# Fitting a minibinder to an endonuclease domain

How does a small helical protein grip a surface where greasy side chains lie among charged ones? It has to cover methionine and leucine without stranding the neighboring aspartates, which need either water or a polar partner. That is the problem posed by this site on an endonuclease domain-containing protein from Alphaproteobacteria.

Target sequence: MAITDHKRRDQARRLRRSQTPAEARLWSGLRGRRLQNYKFARQCPIGPFTVDFLCRGARLIVEVDGATHSQDQEIAYDRRRTVYLKAQGFRIVRVMNDDVYRRFDDVMDMILLALEDKLPEA

Starting minibinder, 65 residues: QMSPAEKFKKLLRIAKRFKPGFSGKSKEEALEFLERYYKRLKKKDPKAAKEFEKEFKEVMKELQQ

Predicted complex (target, then binder):
């Protein structure tokens, strides 16, 4: 399966995800600087990829992960994407759909810890 | 805002609930992350680090399983 089919599937998935309750739930906690005055934006392009939520000041990406990726092509694509984004200096926190619904406060705490721990050595 | 001890206590609670792999971290990455935090807590607040030592070791053991 060609990489361009992967990109088209990813684009269609992103359009559908703009309507998902999990992303809306998470956005409700991030929008308007609600998480300790950190500014997040949605659906941000970084190179050839688009990320769910981005805090530019902390260089932190937050993504809502729904289904297990079982196909080798999807796993390889996600690995390449992760390598690229980390090479650009971003950190990535992935949260599961179920955790957004069932453990929302813990998800928000985890994101906050990642935001404030971006400089563990400095 | 949060003190190093408060952050570490919260991190331990999250680590127990969201097992390695939950946030894209491998088991090894999660273990290294917790060890780094504990080392820094020992530096900044040795008294609190000693109080958390048993719970820290228990969480590390659970994550390795």
């Amino acid at each position: 399966m060609a990489i361009t089919d992967h990109k088209r599937r990813d684009q269609a998935r992103r359009l559908r995800r703009s309507q998902t309750p999990a992303e809306a739930r998470l956005w409700s906690g991030l929008r308007g600087r609600r998480l300790q005055n950190y500014k997040f934006a949605r659906q941000c392009p970084i190179g050839p990829f688009t990320v769910d939520f981005l805090c530019r000041g902390a260089r932190l990406i937050v993504e809502v992960d729904g289904a297990t990726h079982s196909q080798d092509q999807e796993i390889a694509y996600d690995r390449r994407r992760t390598v690229y984004l980390k090479a650009q200096g971003f950190r990535i926190v992935r949260v599961m759909n179920d955790d957004v619904y069932r453990r929302f406060d813990d998800v928000m705490d985890m994101i906050l810890l990642a935001l404030e721990d971006k400089l563990p050595e400095a | 805002q949060m003190s190093p001890a408060e952050k570490f206590k919260k991190l331990l609670r999250i680590a127990k609930r969201f097992k390695p792999g939950f946030s894209g971290k491998s088991k090894e990455e999660a273990l290294e992350f917790l060890e780094r935090y504990y080392k820094r807590l020992k530096k900044k607040d040795p008294k609190a680090a000693k109080e958390f030592e048993k719970e820290f070791k228990e969480v590390m053991k659970e994550l390795q399983q």

All structures and binding effects here are computed estimates that only experiments could confirm. Each step edits the binder and compares it with the baseline, the best design so far.

## Step 1. E29->K

How should the E29->K variant rank against the baseline in predicted binding?

Result: Below it. E29, on the binder's second helix, has no lasting contact with the target, and the lysine variant cannot be placed reliably. The charge reversal may be responsible, but no contact explains the loss.

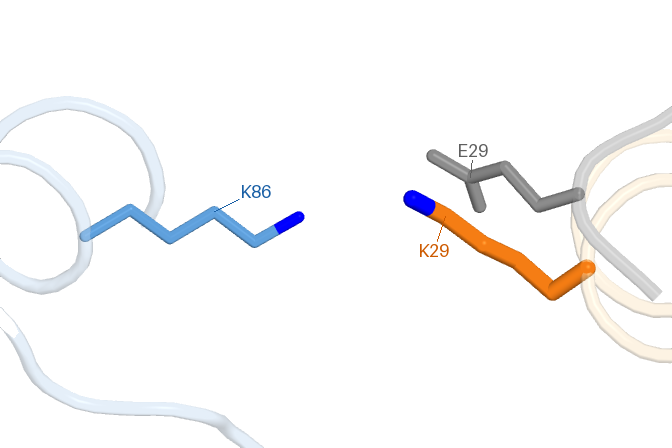
E29->K near target K86, with the variant laid onto the earlier pose, the old side chain gray, the new one orange and target residues blue. Throughout, dashed lines are the polar contacts of just the one model drawn; some don't hold up in repeat predictions, and the text doesn't count them.

## Step 2. R40->E

Is R40->E predicted to compromise binding?

Result: No, it stays about the same. On the second helix, binder R40 forms a salt bridge with target E121, whereas glutamate rests against target L119. The bridge appears dispensable, but a tie leaves the baseline unchanged.

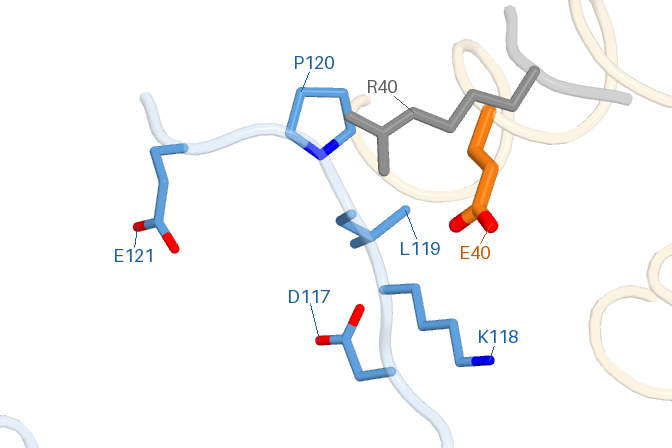
R40->E beside target D117, K118, L119, P120 and E121.

## Step 3. R40->K

What would you expect R40->K to do to binding strength, if anything?

Result: Probably nothing, as the prediction is about level. Lysine keeps the positive charge yet loses the bridge to target E121, only grazing target D117 and L119 as the pose shifts. The baseline retains arginine.

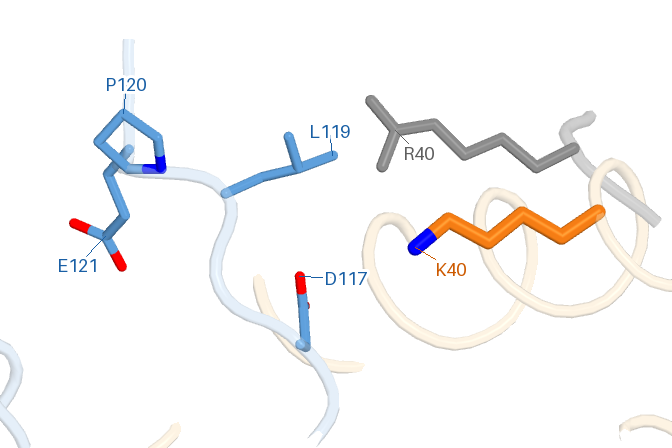
R40->K with target D117, L119, P120 and E121.

## Step 4. R13->F

You need a binder at least as good as the baseline. Is R13->F predicted to clear that bar?

Result: No, it falls short. R13, on the binder's first helix, pairs with target D106 and D109, while the phenylalanine variant has no dependable pose. An uncharged ring is presumably a poor neighbor for these carboxylates.

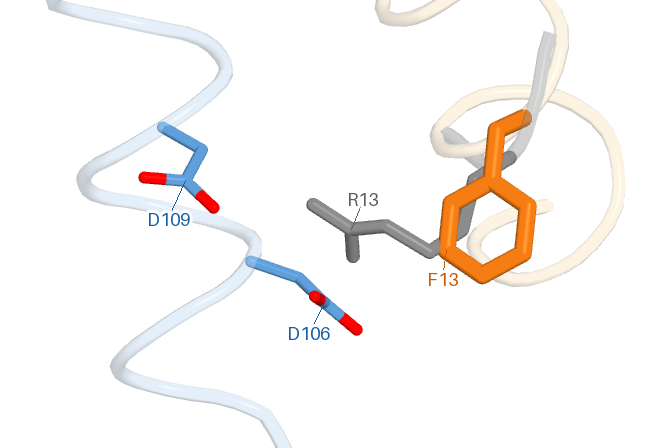
R13->F near target D106 and D109.

## Step 5. E29->D

Where should E29->D rank against the baseline in modelled binding?

Result: Far above it, and it becomes the baseline. Where glutamate had no steady partner, binder D29 lies against target R94, forming a salt bridge to its side chain and a hydrogen bond to its backbone. The pose shifts, bringing binder K25 into a salt bridge with target D78 and binder F18 against target V107. Since the charge is unchanged, the likely advantage is length: one methylene fewer may put the carboxylate where the target's strand can receive it.

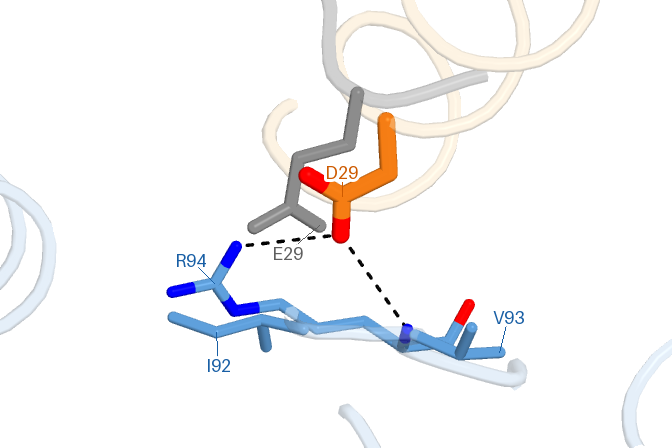
E29->D with target I92, V93 and R94, the old binder laid onto the new pose.

## Step 6. I14->M

Does I14->M compromise predicted binding?

Result: Yes, severely. On the first helix, binder I14 nestles against target D106, D109 and M110. The methionine variant yields no trustworthy pose. Both side chains are hydrophobic, so isoleucine's compact, branched shape may be what matters.

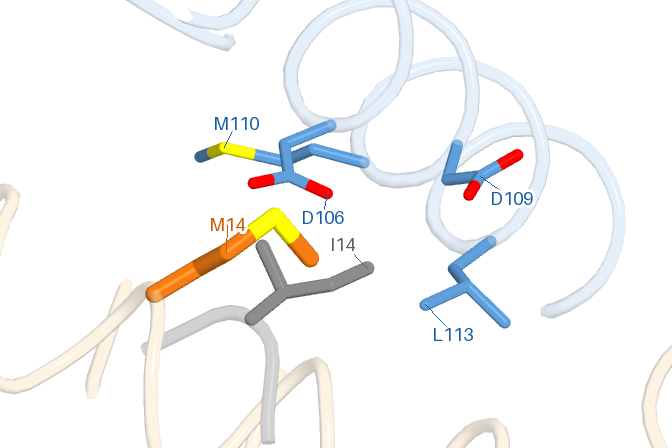
I14->M among target D106, D109, M110 and L113.

## Step 7. S23->N

What effect, if any, would you expect S23->N to have on binding strength?

Result: It is predicted to weaken it. S23, in the binder's loop, touches target M96, but asparagine finds no lasting partner here. Binder F18 also loses target D106 and V107, and binder K25 no longer rests against target D78. On this baseline, the loop edit seems to disturb both helices.

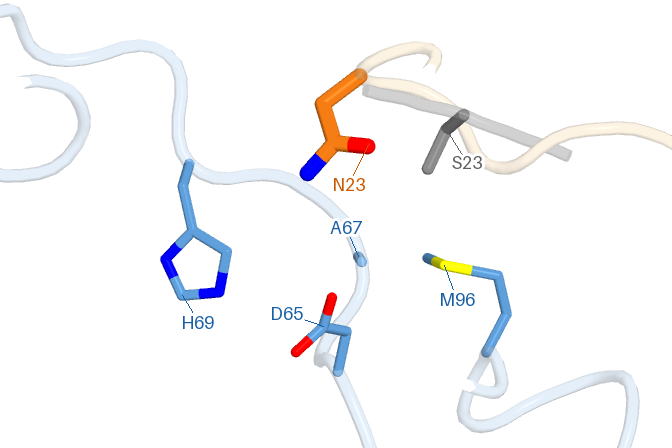
S23->N near target D65, A67, H69 and M96.

## Step 8. G21->S

Is the G21->S variant expected to bind at least as well as the baseline?

Result: Yes, it roughly matches it. G21, at the end of the binder's first helix, just brushes target M96, while serine hydrogen-bonds to target D99. The new bond may merely replace bonds to water. Glycine stays.

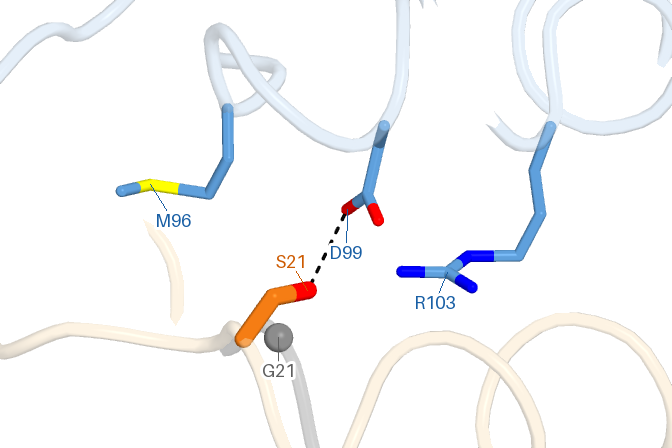
G21->S with target M96, D99 and R103.

## Step 9. F18->L

How should F18->L rank against the baseline in computed binding?

Result: Far above it, so the edit joins E29->D in the baseline. Leucine keeps phenylalanine's contacts with target D99, R103, D106 and M110, giving up V107. Along the first helix, binder P4, K7 and K10 gain contact with target L119, E116 and L113 respectively, while some second-helix contacts lapse. A smaller, nonaromatic side chain may let the first helix settle more closely.

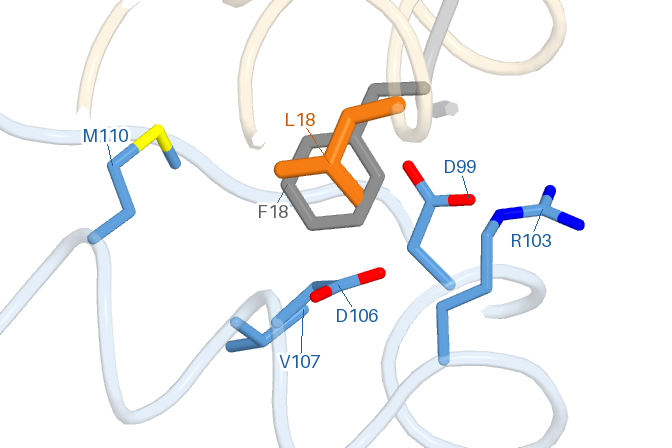
F18->L among target D99, R103, D106, V107 and M110.

## Step 10. L18->Y + R36->E

Is L18->Y + R36->E expected to compromise binding?

Result: Yes, greatly, and no reliable pose emerges. Tyrosine puts a bulky ring where binder L18 sat against target M110 and its neighbors. Binder R36, although close to the like-charged target R91, formed salt bridges with target D117 and E121 that glutamate cannot make. Either edit, or both, could be responsible.

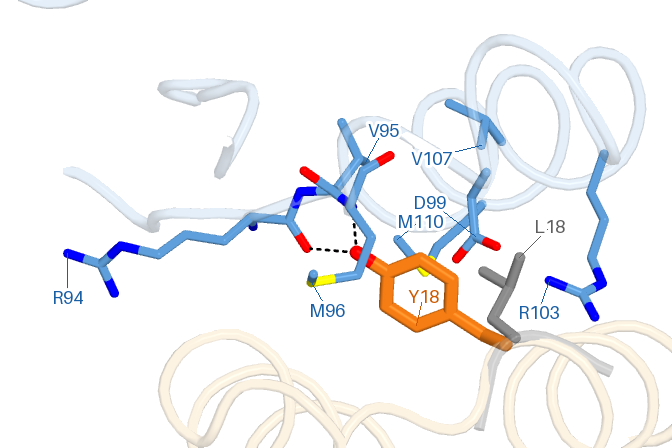
L18->Y with target R94, V95, M96, D99, R103, V107 and M110.

## Step 11. K25->P

What would you expect K25->P to do to the strength of binding?

Result: Weaken it sharply, according to the prediction. Binder K25, early in the second helix, bridges to target D65 and D78 and leans on target R94. Proline holds none of these contacts, and the pose shifts. New salt bridges from binder R13 and D29 do not compensate. The lost charge is a plausible cause, though proline's constrained backbone may contribute.

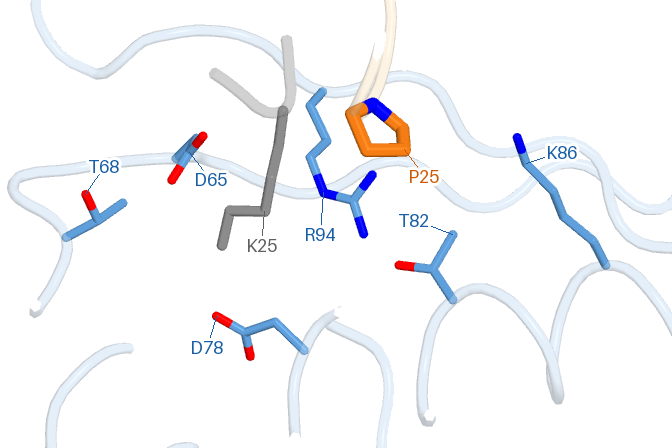
K25->P near target D65, T68, D78, T82, K86 and R94.

## Step 12. P4->Y + D29->Q

If the baseline sets the bar for predicted binding, does P4->Y + D29->Q clear it?

Result: No, it falls far short. Tyrosine loses the contact binder P4 made with target L119. Glutamine gives up binder D29's bonds to target R94 and only skims target K86. Losing the short acid would fit the other results at position 29, but the paired edits cannot be separated.

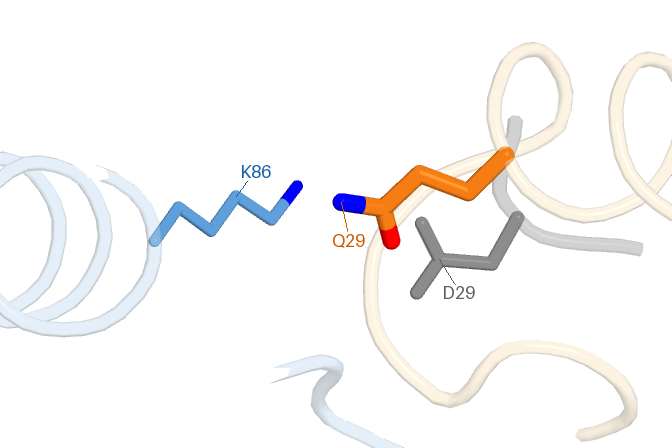
D29->Q near target K86, the old binder laid onto the new pose.

## Step 13. F33->L

Where does F33->L stand against the baseline in predicted binding?

Result: Above it, and the edit is kept. On the second helix, binder F33 lay against target L113 and A114, whereas leucine meets target A114 and D117. Binder S23 gains a hydrogen bond to target D65 and contact with target M96, and binder D29 reaches target V93, although a few other contacts fade. Less bulk may help this helix and the loop seat together.

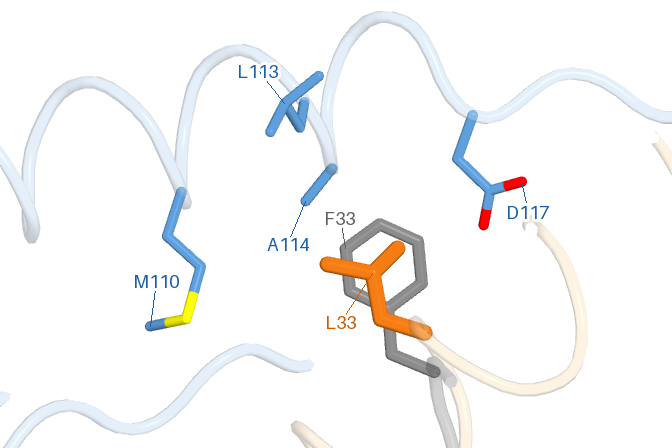
F33->L beside target M110, L113, A114 and D117.

## Step 14. K7->L

Does K7->L compromise modelled binding?

Result: Yes, by a wide margin. Binder K7, on the first helix, lies along target L113 and forms a salt bridge with target E116. Leucine makes only glancing contact with the latter. The position seems to need lysine's combination of a long hydrocarbon stem and a charged tip.

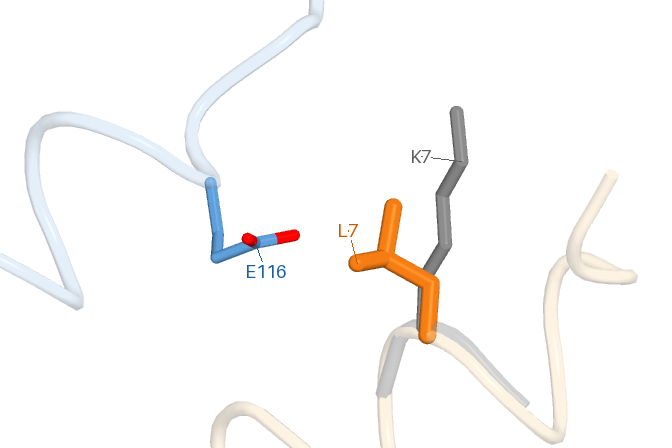
K7->L near target E116, the old binder laid onto the new pose.

## Step 15. R40->E

On the present baseline, what would you expect R40->E to do to binding?

Result: Probably nothing, since the two are predicted to bind about equally. Binder R40 now bridges to target D117 and hydrogen-bonds to the backbone of target K118, while glutamate has no consistent partner. These contacts apparently add little. The edit is not adopted.

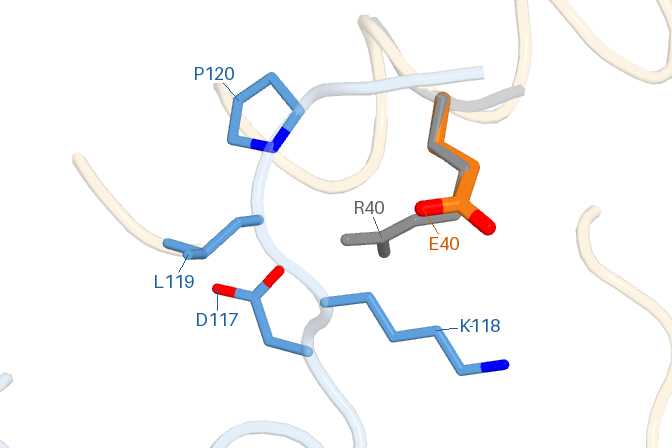
R40->E with target D117, K118, L119 and P120.

## Step 16. F22->M + S23->N

Is F22->M + S23->N predicted to bind at least as well as the baseline?

Result: Yes, and it surpasses it, so both loop edits are kept. Their own contacts do not explain the gain: binder residue 22 still only grazes target M96, and residue 23 still touches that methionine and hydrogen-bonds to target D65. Elsewhere, binder E28 gains a salt bridge with target K86, and binder D29 meets target I92. S23->N alone scored lower in step 7, so its effect may depend on its neighbor or on the intervening edits. Neither edit can take sole credit.

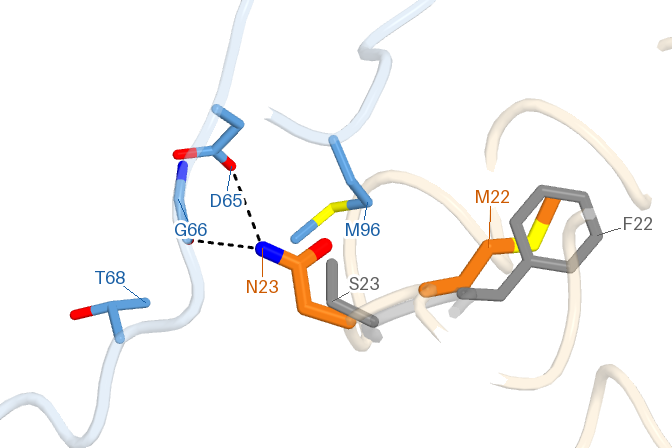
F22->M + S23->N near target D65, G66, T68 and M96.

## Step 17. G21->S

How should G21->S rank against this baseline in predicted binding?

Result: About level with it. Serine again trades glycine's faint contact with target M96 for a hydrogen bond to target D99, with no evident benefit. The baseline keeps glycine.

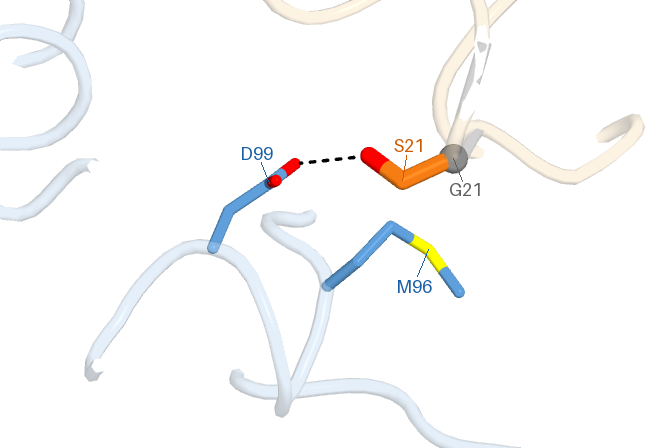
G21->S beside target M96 and D99.

## Step 18. I14->N

Is I14->N predicted to compromise binding?

Result: Yes, it is. Binder I14 sits against target D106, D109 and M110, but asparagine only brushes D106 and M110. Binder L18 also loses target D99, R103 and D106, and new contacts from binder L11 and L33 do not make up for it. A polar amide probably cannot replace isoleucine's snug hydrophobic fit.

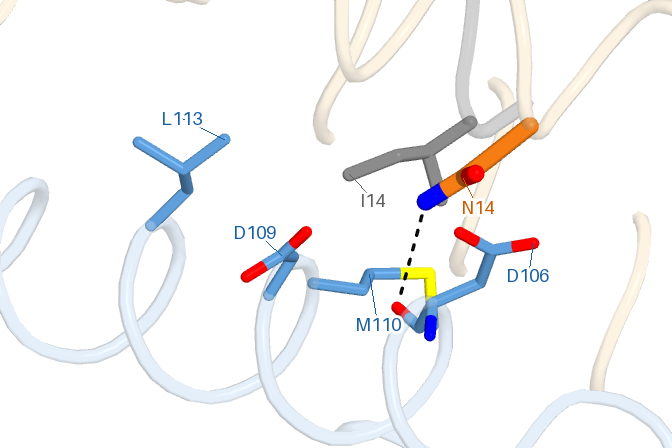
I14->N among target D106, D109, M110 and L113.

## Step 19. L18->M

What, if anything, would you expect L18->M to do to binding strength?

Result: Probably nothing, as computed binding is about the same. Methionine keeps target D99 and M110 but loses R103 and D106, while binder L33 gains target M110. Position 18 appears to accept either nonaromatic hydrophobe, and leucine stays.

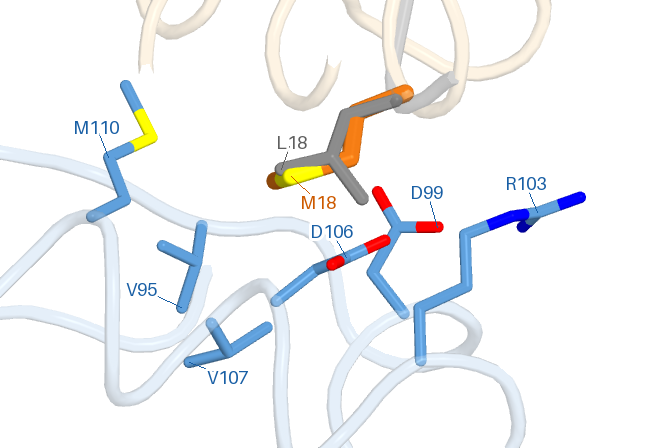
L18->M with target V95, D99, R103, D106, V107 and M110.

## What this target wants from a binder

The best design overall comes from step 16 and carries F18->L + F22->M + S23->N + E29->D + F33->L. It is predicted to bind far better than the start, with a confidently modelled interface.

Final sequence: QMSPAEKFKKLLRIAKRLKPGMNGKSKEDALELLERYYKRLKKKDPKAAKEFEKEFKEVMKELQQ

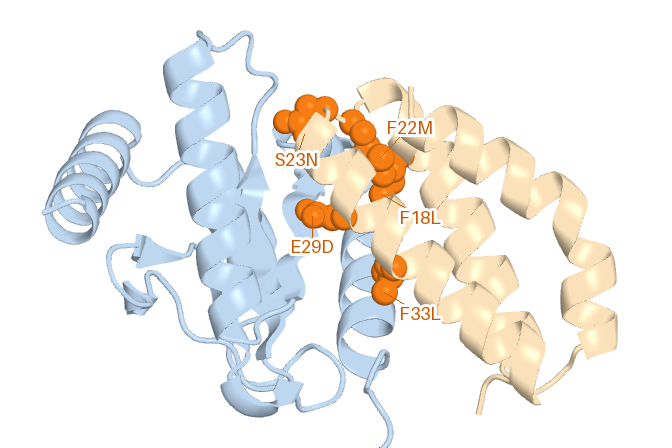
The final complex, with the target pale blue, the binder pale orange and side chains that differ from the start as orange spheres.

The predictions favor moderately sized hydrophobic side chains against the target helix bearing M110, L113 and A114. On the binder, that means isoleucine at 14, leucine or methionine at 18, and leucine at 33.

Around these, they favor precisely placed charges: binder D29 at target R94, binder K25 between target D65 and D78, and binder K7 reaching across target L113 to E116. In the binder's loop, M22 and N23 are favored as a pair. Binder position 40 tolerates either charge, and serine at 21 adds a hydrogen bond without a predicted gain.

The predictions argue against aromatic rings at binder positions 13, 18 and 33, methionine or asparagine at 14, leucine at 7, proline at 25, and a longer or positive side chain at 29.